Q: The target is an integrase from Pseudomonadaceae: MREALGLTPAIAVAPKQKPRSRATYTLVELSVRKKTGGAPFRFQHRSSSISKLTAQLEAEKAARKKGLDVWVVLDIQQISE

The starting nanobody, numbered sequentially like the target, is: QVQLVETGGGSVQAGDSLTLSCAASERNSRINVVGWYRQVPGKEREPVAALSLLLVRINYADSVEGRFTISRDNAKNTMYLRMSSLKPEDTAVYYCAAYWRLDPREAYTYWGQGTQVTVSS

Predicted complex (target, then binder):
């Protein structure tokens, strides 16, 4: 008897989908520098807050915790996945 | 792609003023930040001034605050750096830059070719 291998069942049982809150996050991109100076570089932070101001403050705090100076905020966008 | 061209550099005496211009090759409503940077030979490029079009905020390096002013003329698609009370320490090649984001995963920084500013004591 041929083994009925699990050639992928054609059963398209969609994963059980709960009513989804859309995964929404705010992506903040900063231009940052080392405290010793030098050329700035990009630093990204994802915030679960829908407030752009809150997300910006979180991102700046995250950069400072890594010992980086914030030069300018490059972008703030809300992303839904 | 966006091209940036700096003009207005030159040689001046300490205490003089000079205005740099940066013209963009095309209007682009997705430019979030424009700025000025400078480089002295043998040193890394350092930030001078930035204008966030996103946040409507300006930041200056401590060494130039109160002496330099960044501005933009949207109609001409041109930004400016007005430099006053120039010091020999301001001698550098000045670059303009623009940050542009097409979508969340693609971001571009455009640089000009630079313009020399020389300040004699």

A: Every structure and binding outcome here is computed, not measured.

Q: How would you characterise N59R in the binder's CDR2?

A: N59 rests against target W71 and hydrogen-bonds to its backbone. Predicted binding is essentially unchanged. Arginine keeps both contacts and also bonds to the target's V70 backbone, without evident benefit. The starting sequence remains the working design.

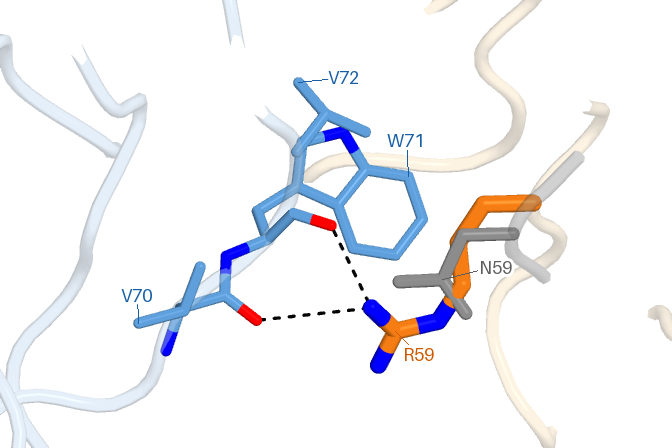
N59R beside target V70, W71 and V72, with the old side chain gray, the new one orange and target residues blue. Dashes in these pictures mark polar contacts in a single prediction; the discussion ignores those that don't recur across predictions.

Q: L54, also in CDR2, lies against target D75 and I76. Is binding stronger or weaker with L54G?

A: Weaker, in the prediction. Glycine makes no lasting contact, and binder N32 loses its hydrogen bond to the target's L74 backbone. A side chain here probably steadies the surrounding interface, so L54 stays.

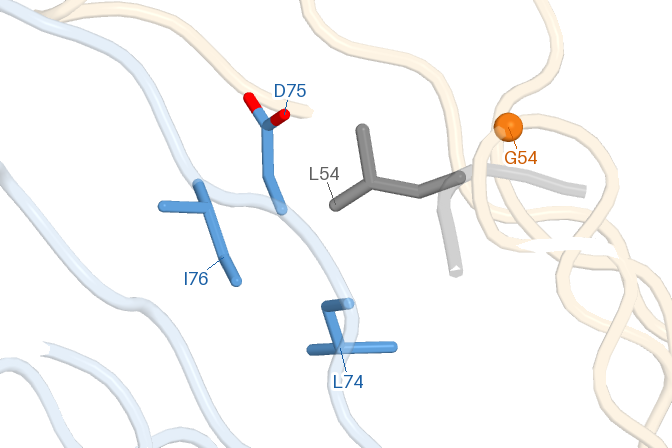
L54G beside target L74, D75 and I76.

Q: In CDR3, D103 grazes target Q77, and the A107 backbone hydrogen-bonds to target R42. What consequence does D103R+A107T have?

A: Modelled binding becomes stronger, and this candidate becomes the working design. T107 hydrogen-bonds to R42, while R103 has no stable partner. Binder R105 gains a hydrogen bond to target Y25 and contact with I79. The loop may sit more favourably, but neither edit can be credited alone.

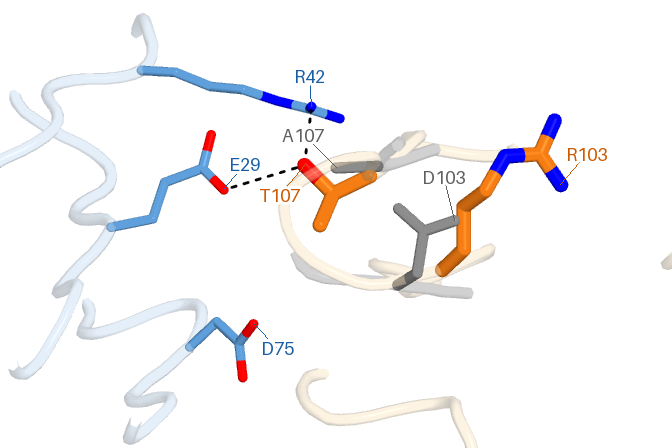
D103R+A107T with target E29, R42 and D75.

Q: V33 in CDR1 touches target V72 and L74. Y99 in CDR3 hydrogen-bonds to target E29 and lies against E29, R42, L74 and D75. Would V33T+Y99F make a stronger or weaker binder?

A: A weaker one is predicted, so neither edit is kept. T33 retains valine's contacts and bonds to the target backbone at V73 and L74. F99 touches only L74, and binder N32 loses its bond to that residue. Either edit could be responsible.

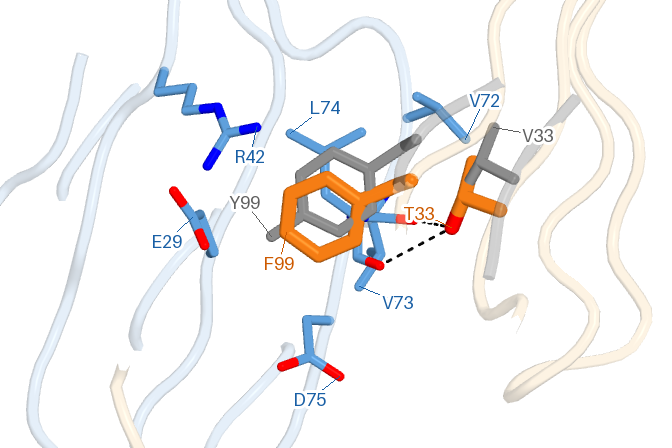
V33T+Y99F with target E29, R42 and V72 through D75.

Q: N59D+Y99M replaces the asparagine on target W71 and the tyrosine bonded to target E29. How does predicted affinity change?

A: It falls sharply, and the pair is dropped. The binder cannot be placed reliably, so contacts offer no explanation. The added negative charge or the lost ring might be to blame.

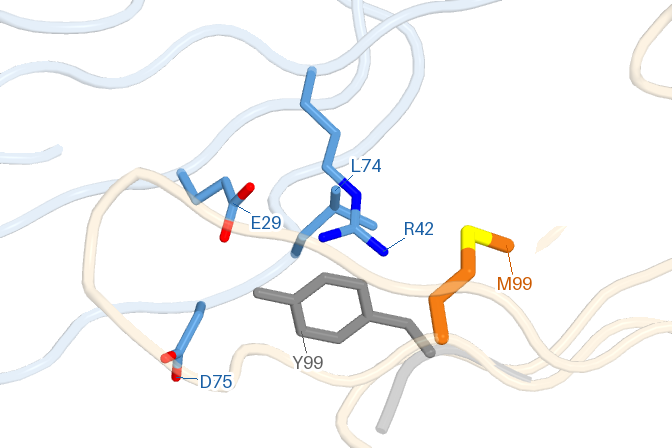
Y99M, laid onto the earlier design's pose, with target E29, R42, L74 and D75.

Q: A50 in CDR2 nestles against target W71 and V72. R101 in CDR3 lies along target D75 and Q77, forming a salt bridge and a hydrogen bond respectively. How would you characterise A50M+R101S?

A: Predicted binding is greatly impaired, with no dependable bound arrangement, and neither edit is kept. Methionine may crowd a tight space, and serine cannot form the salt bridge, but their effects are not separated.

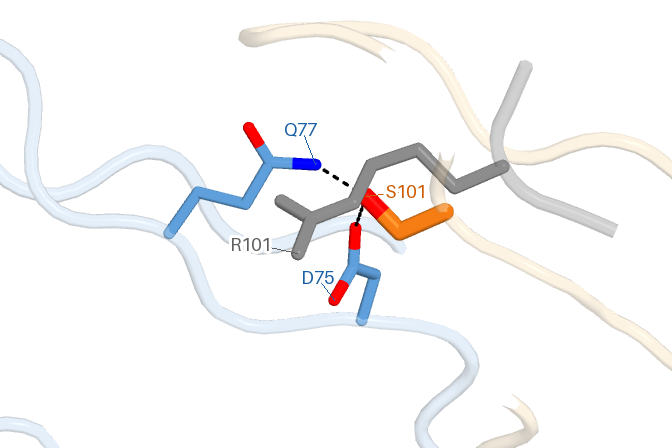
R101S with target D75 and Q77.

Q: Y99H alone replaces the tyrosine spanning target E29, R42, L74 and D75. Stronger or weaker?

A: Stronger, as modelled, so Y99H joins the working design. Histidine touches only L74, giving up the E29 hydrogen bond. Binder T107 now settles against target E29 and D75, while binder R101 loses its packing against D75 but keeps the salt bridge. A smaller, polar ring may suit this charged patch and leave room for T107.

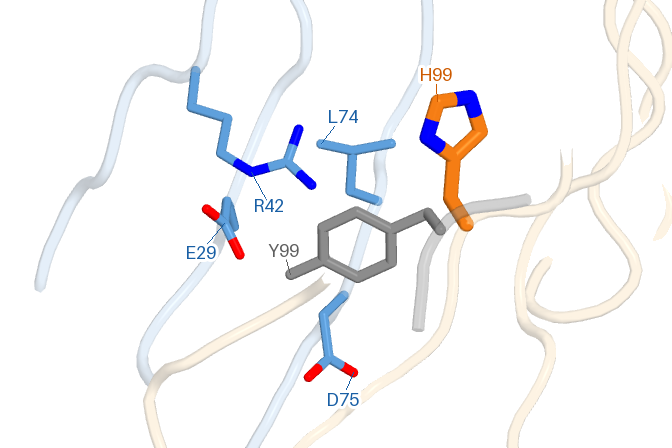
Y99H with target E29, R42, L74 and D75.

Q: N32 in CDR1 hydrogen-bonds to target D75 and the L74 backbone, while P104 in CDR3 just brushes target Q77. What does N32T+P104R do to binding?

A: Little, by prediction, so the working design stands. T32 keeps only the L74 bond, and R104 reaches target I79 and bonds to the S80 backbone. These shifts could cancel, or both could be unimportant.

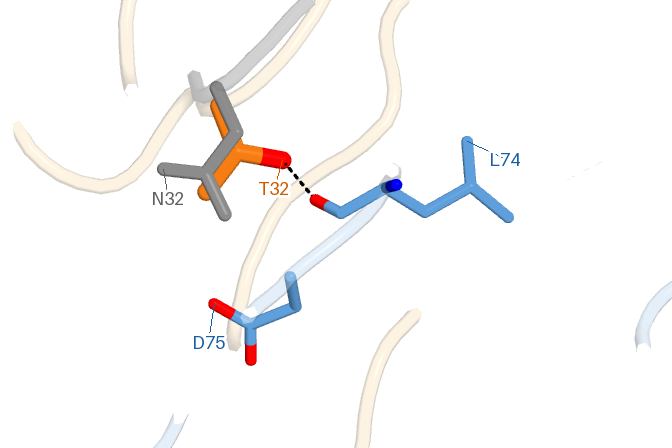
N32T with target L74 and D75.

Q: If only P104R were made, replacing that light touch on target Q77, would the binder be stronger or weaker?

A: Neither; it is expected to be comparable, and proline stays. Arginine again bonds to the target's S80 backbone, perhaps gaining too little to pay for restraining a flexible side chain.

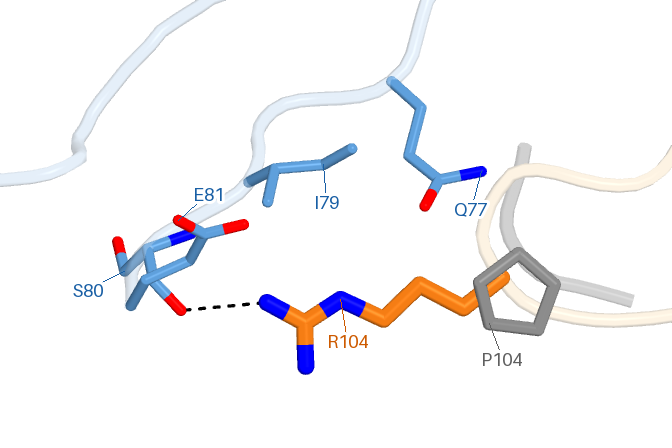
P104R with target Q77, I79, S80 and E81.

Q: And how does predicted affinity change with N32T alone, at the position bonded to target L74 and D75?

A: It holds steady, and N32 stays. Threonine keeps the L74 backbone bond but not the D75 bond, and binder R105 loses its bond to target Y25. Both lost bonds therefore seem dispensable.

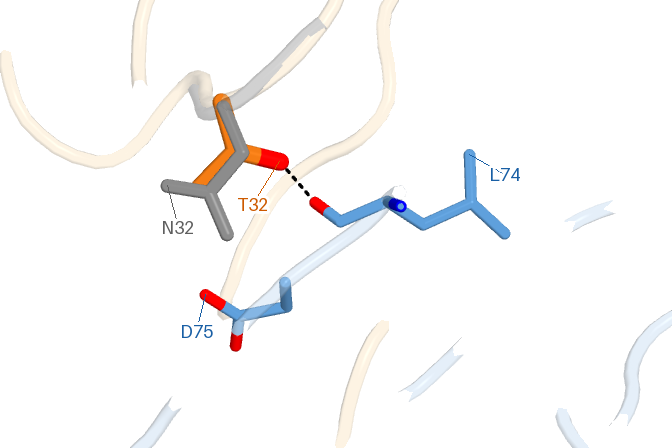
N32T with target L74 and D75, the old binder laid onto the new pose.

Q: Binder T107 now hydrogen-bonds to target E29 and R42 and rests against E29 and D75. How would you characterise T107L?

A: Computed binding is about the same, so threonine remains. Leucine bonds to R42 through its backbone and lies against target R42, L74 and D75, while binder R105 comes near the like-charged target R46. Broader packing may offset the lost polar contact.

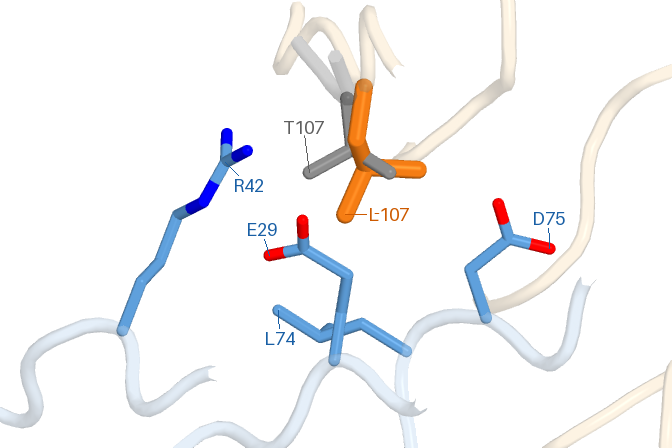
T107L with target E29, R42, L74 and D75.

Q: Binder V33 sits against target V72. Which word fits V33R, stronger or weaker?

A: Weaker, by a large predicted margin, so valine is retained. No trustworthy placement emerges. A long, charged side chain probably fits poorly against this hydrophobic spot.

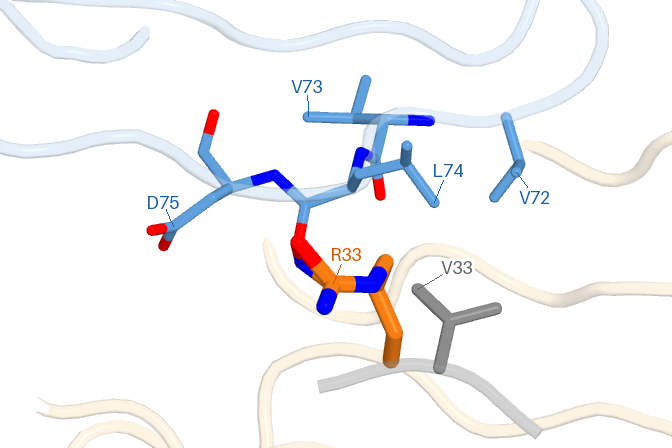
V33R with target V72, V73, L74 and D75.

Q: S29 in CDR1 has no persistent contact with the target. What consequence does S29V have?

A: None to speak of in the prediction, and the edit is left out. Valine finds no partner either, presumably because the position lies outside the interface.

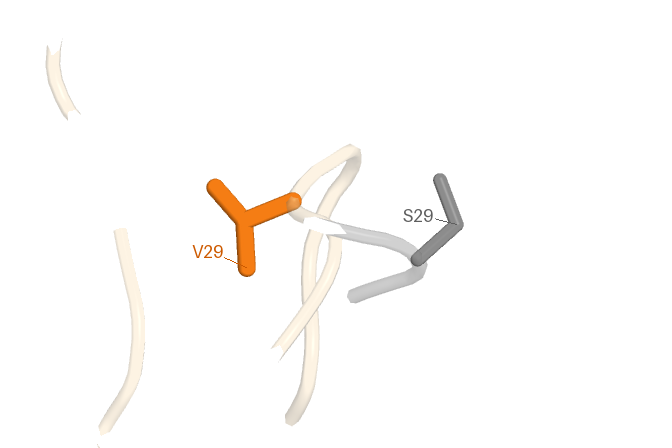
S29V, the old binder laid onto the new pose, with no target residue near enough to draw.

Q: Binder L54 currently leans on target D75. Would L54Q give a stronger or weaker binder?

A: Neither; the two are modelled as comparable, and leucine stays. Glutamine hydrogen-bonds to the target's I76 backbone, and binder framework residue Y37 gains a bond to target W71. Given glycine's result, this position seems to need a side chain that reaches the target, though not necessarily a hydrophobic one.

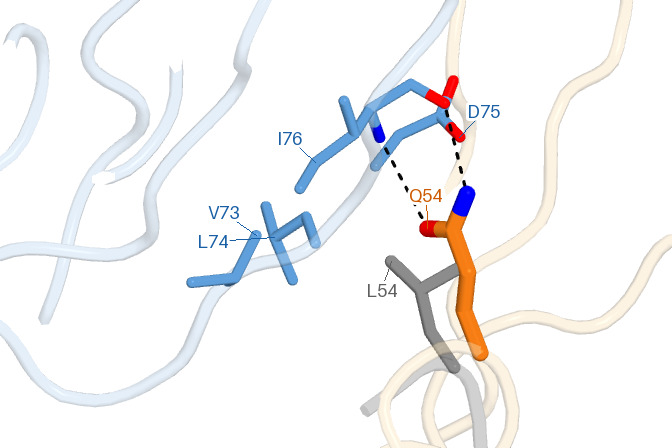
L54Q with target V73, L74, D75 and I76.

Q: L55 in CDR2 touches target V73, while E106 in CDR3 has no regular partner. What happens to predicted affinity with L55I+E106I?

A: It stays level, and neither edit is adopted. I55 still touches V73, and I106 remains unengaged. Binder Y37 trades contact with target P40 for a hydrogen bond to W71. Isoleucine probably supplies much the same nonpolar surface as leucine.

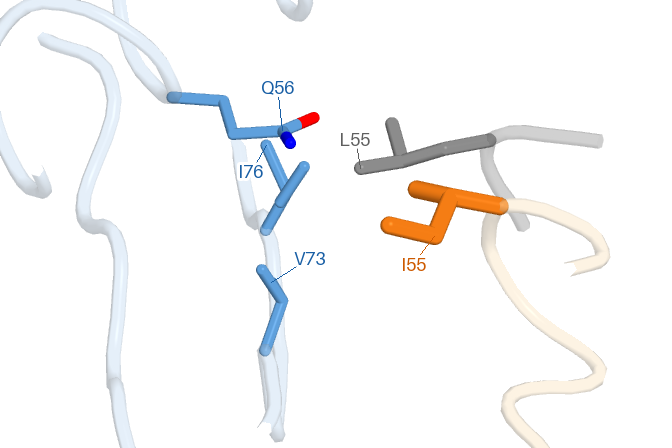
L55I with target Q56, V73 and I76.

Q: How would you characterise L55I+P104R, which changes the leucine on target V73 and the proline skimming target Q77?

A: Predicted binding is effectively unchanged, so the pair is set aside. I55 holds V73, R104 meets target I79 and bonds to the S80 backbone, and binder Y37 bonds to target W71. These extra contacts apparently add little.

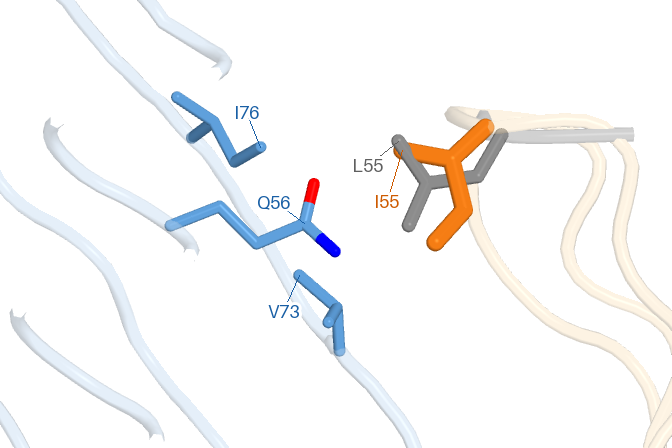
L55I beside target Q56, V73 and I76.

Q: Binder N59 still lies against target W71 and bonds to its backbone. Is N59R stronger or weaker in the present working design?

A: About equal, as computed, and N59 stays. Arginine again preserves those contacts and adds the bond to the target's V70 backbone, suggesting that the CDR3 edits have little influence on this site.

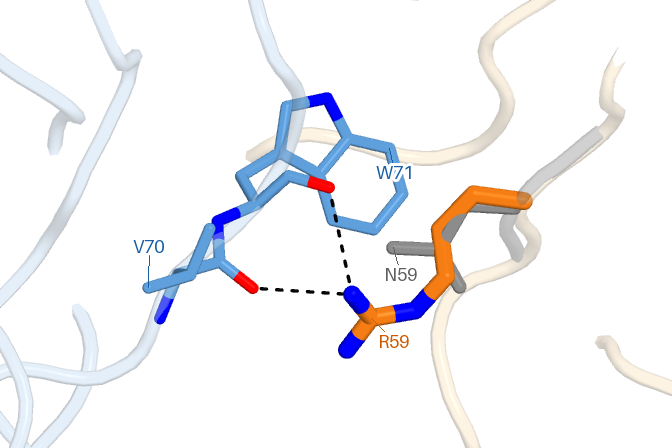
N59R with target V70 and W71.

Q: Which candidate is best overall?

A: The one carrying Y99H+D103R+A107T, which has a confidently modelled interface and is predicted to bind better than the start: QVQLVETGGGSVQAGDSLTLSCAASERNSRINVVGWYRQVPGKEREPVAALSLLLVRINYADSVEGRFTISRDNAKNTMYLRMSSLKPEDTAVYYCAAHWRLRPRETYTYWGQGTQVTVSS

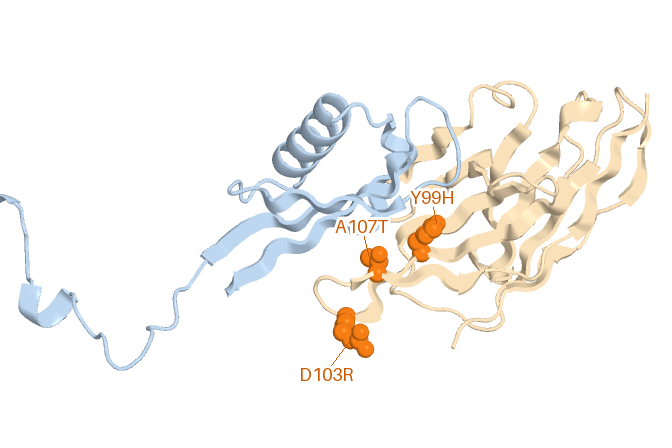
The final complex, with the target pale blue, the binder pale orange and side chains that differ from the start as orange spheres.

Q: What does this target want from a binder?

A: The predictions favour a close fit along the target strand from W71 to Q77. On the binder, that means compact, nonpolar V33, a side chain at 54 that reaches the strand, leucine or isoleucine at 55, and partners for the target backbone at 32 and 59. Framework residues Y37, E44 and P47 cover the target's G38 to P40 loop, though no edit tests them.

The predicted gains come from CDR3: histidine at 99 against target L74, and R103 together with T107, the latter bonding to target E29 and R42. Alongside them, binder R101 and R105 form salt bridges with target D75 and E81 respectively.

The predictions disfavour arginine at 33 and glycine at 54, as well as V33T+Y99F, N59D+Y99M and A50M+R101S, where blame cannot be assigned to one edit. An extra hydrogen bond, as from arginine at 59 or 104, is not enough to raise predicted affinity.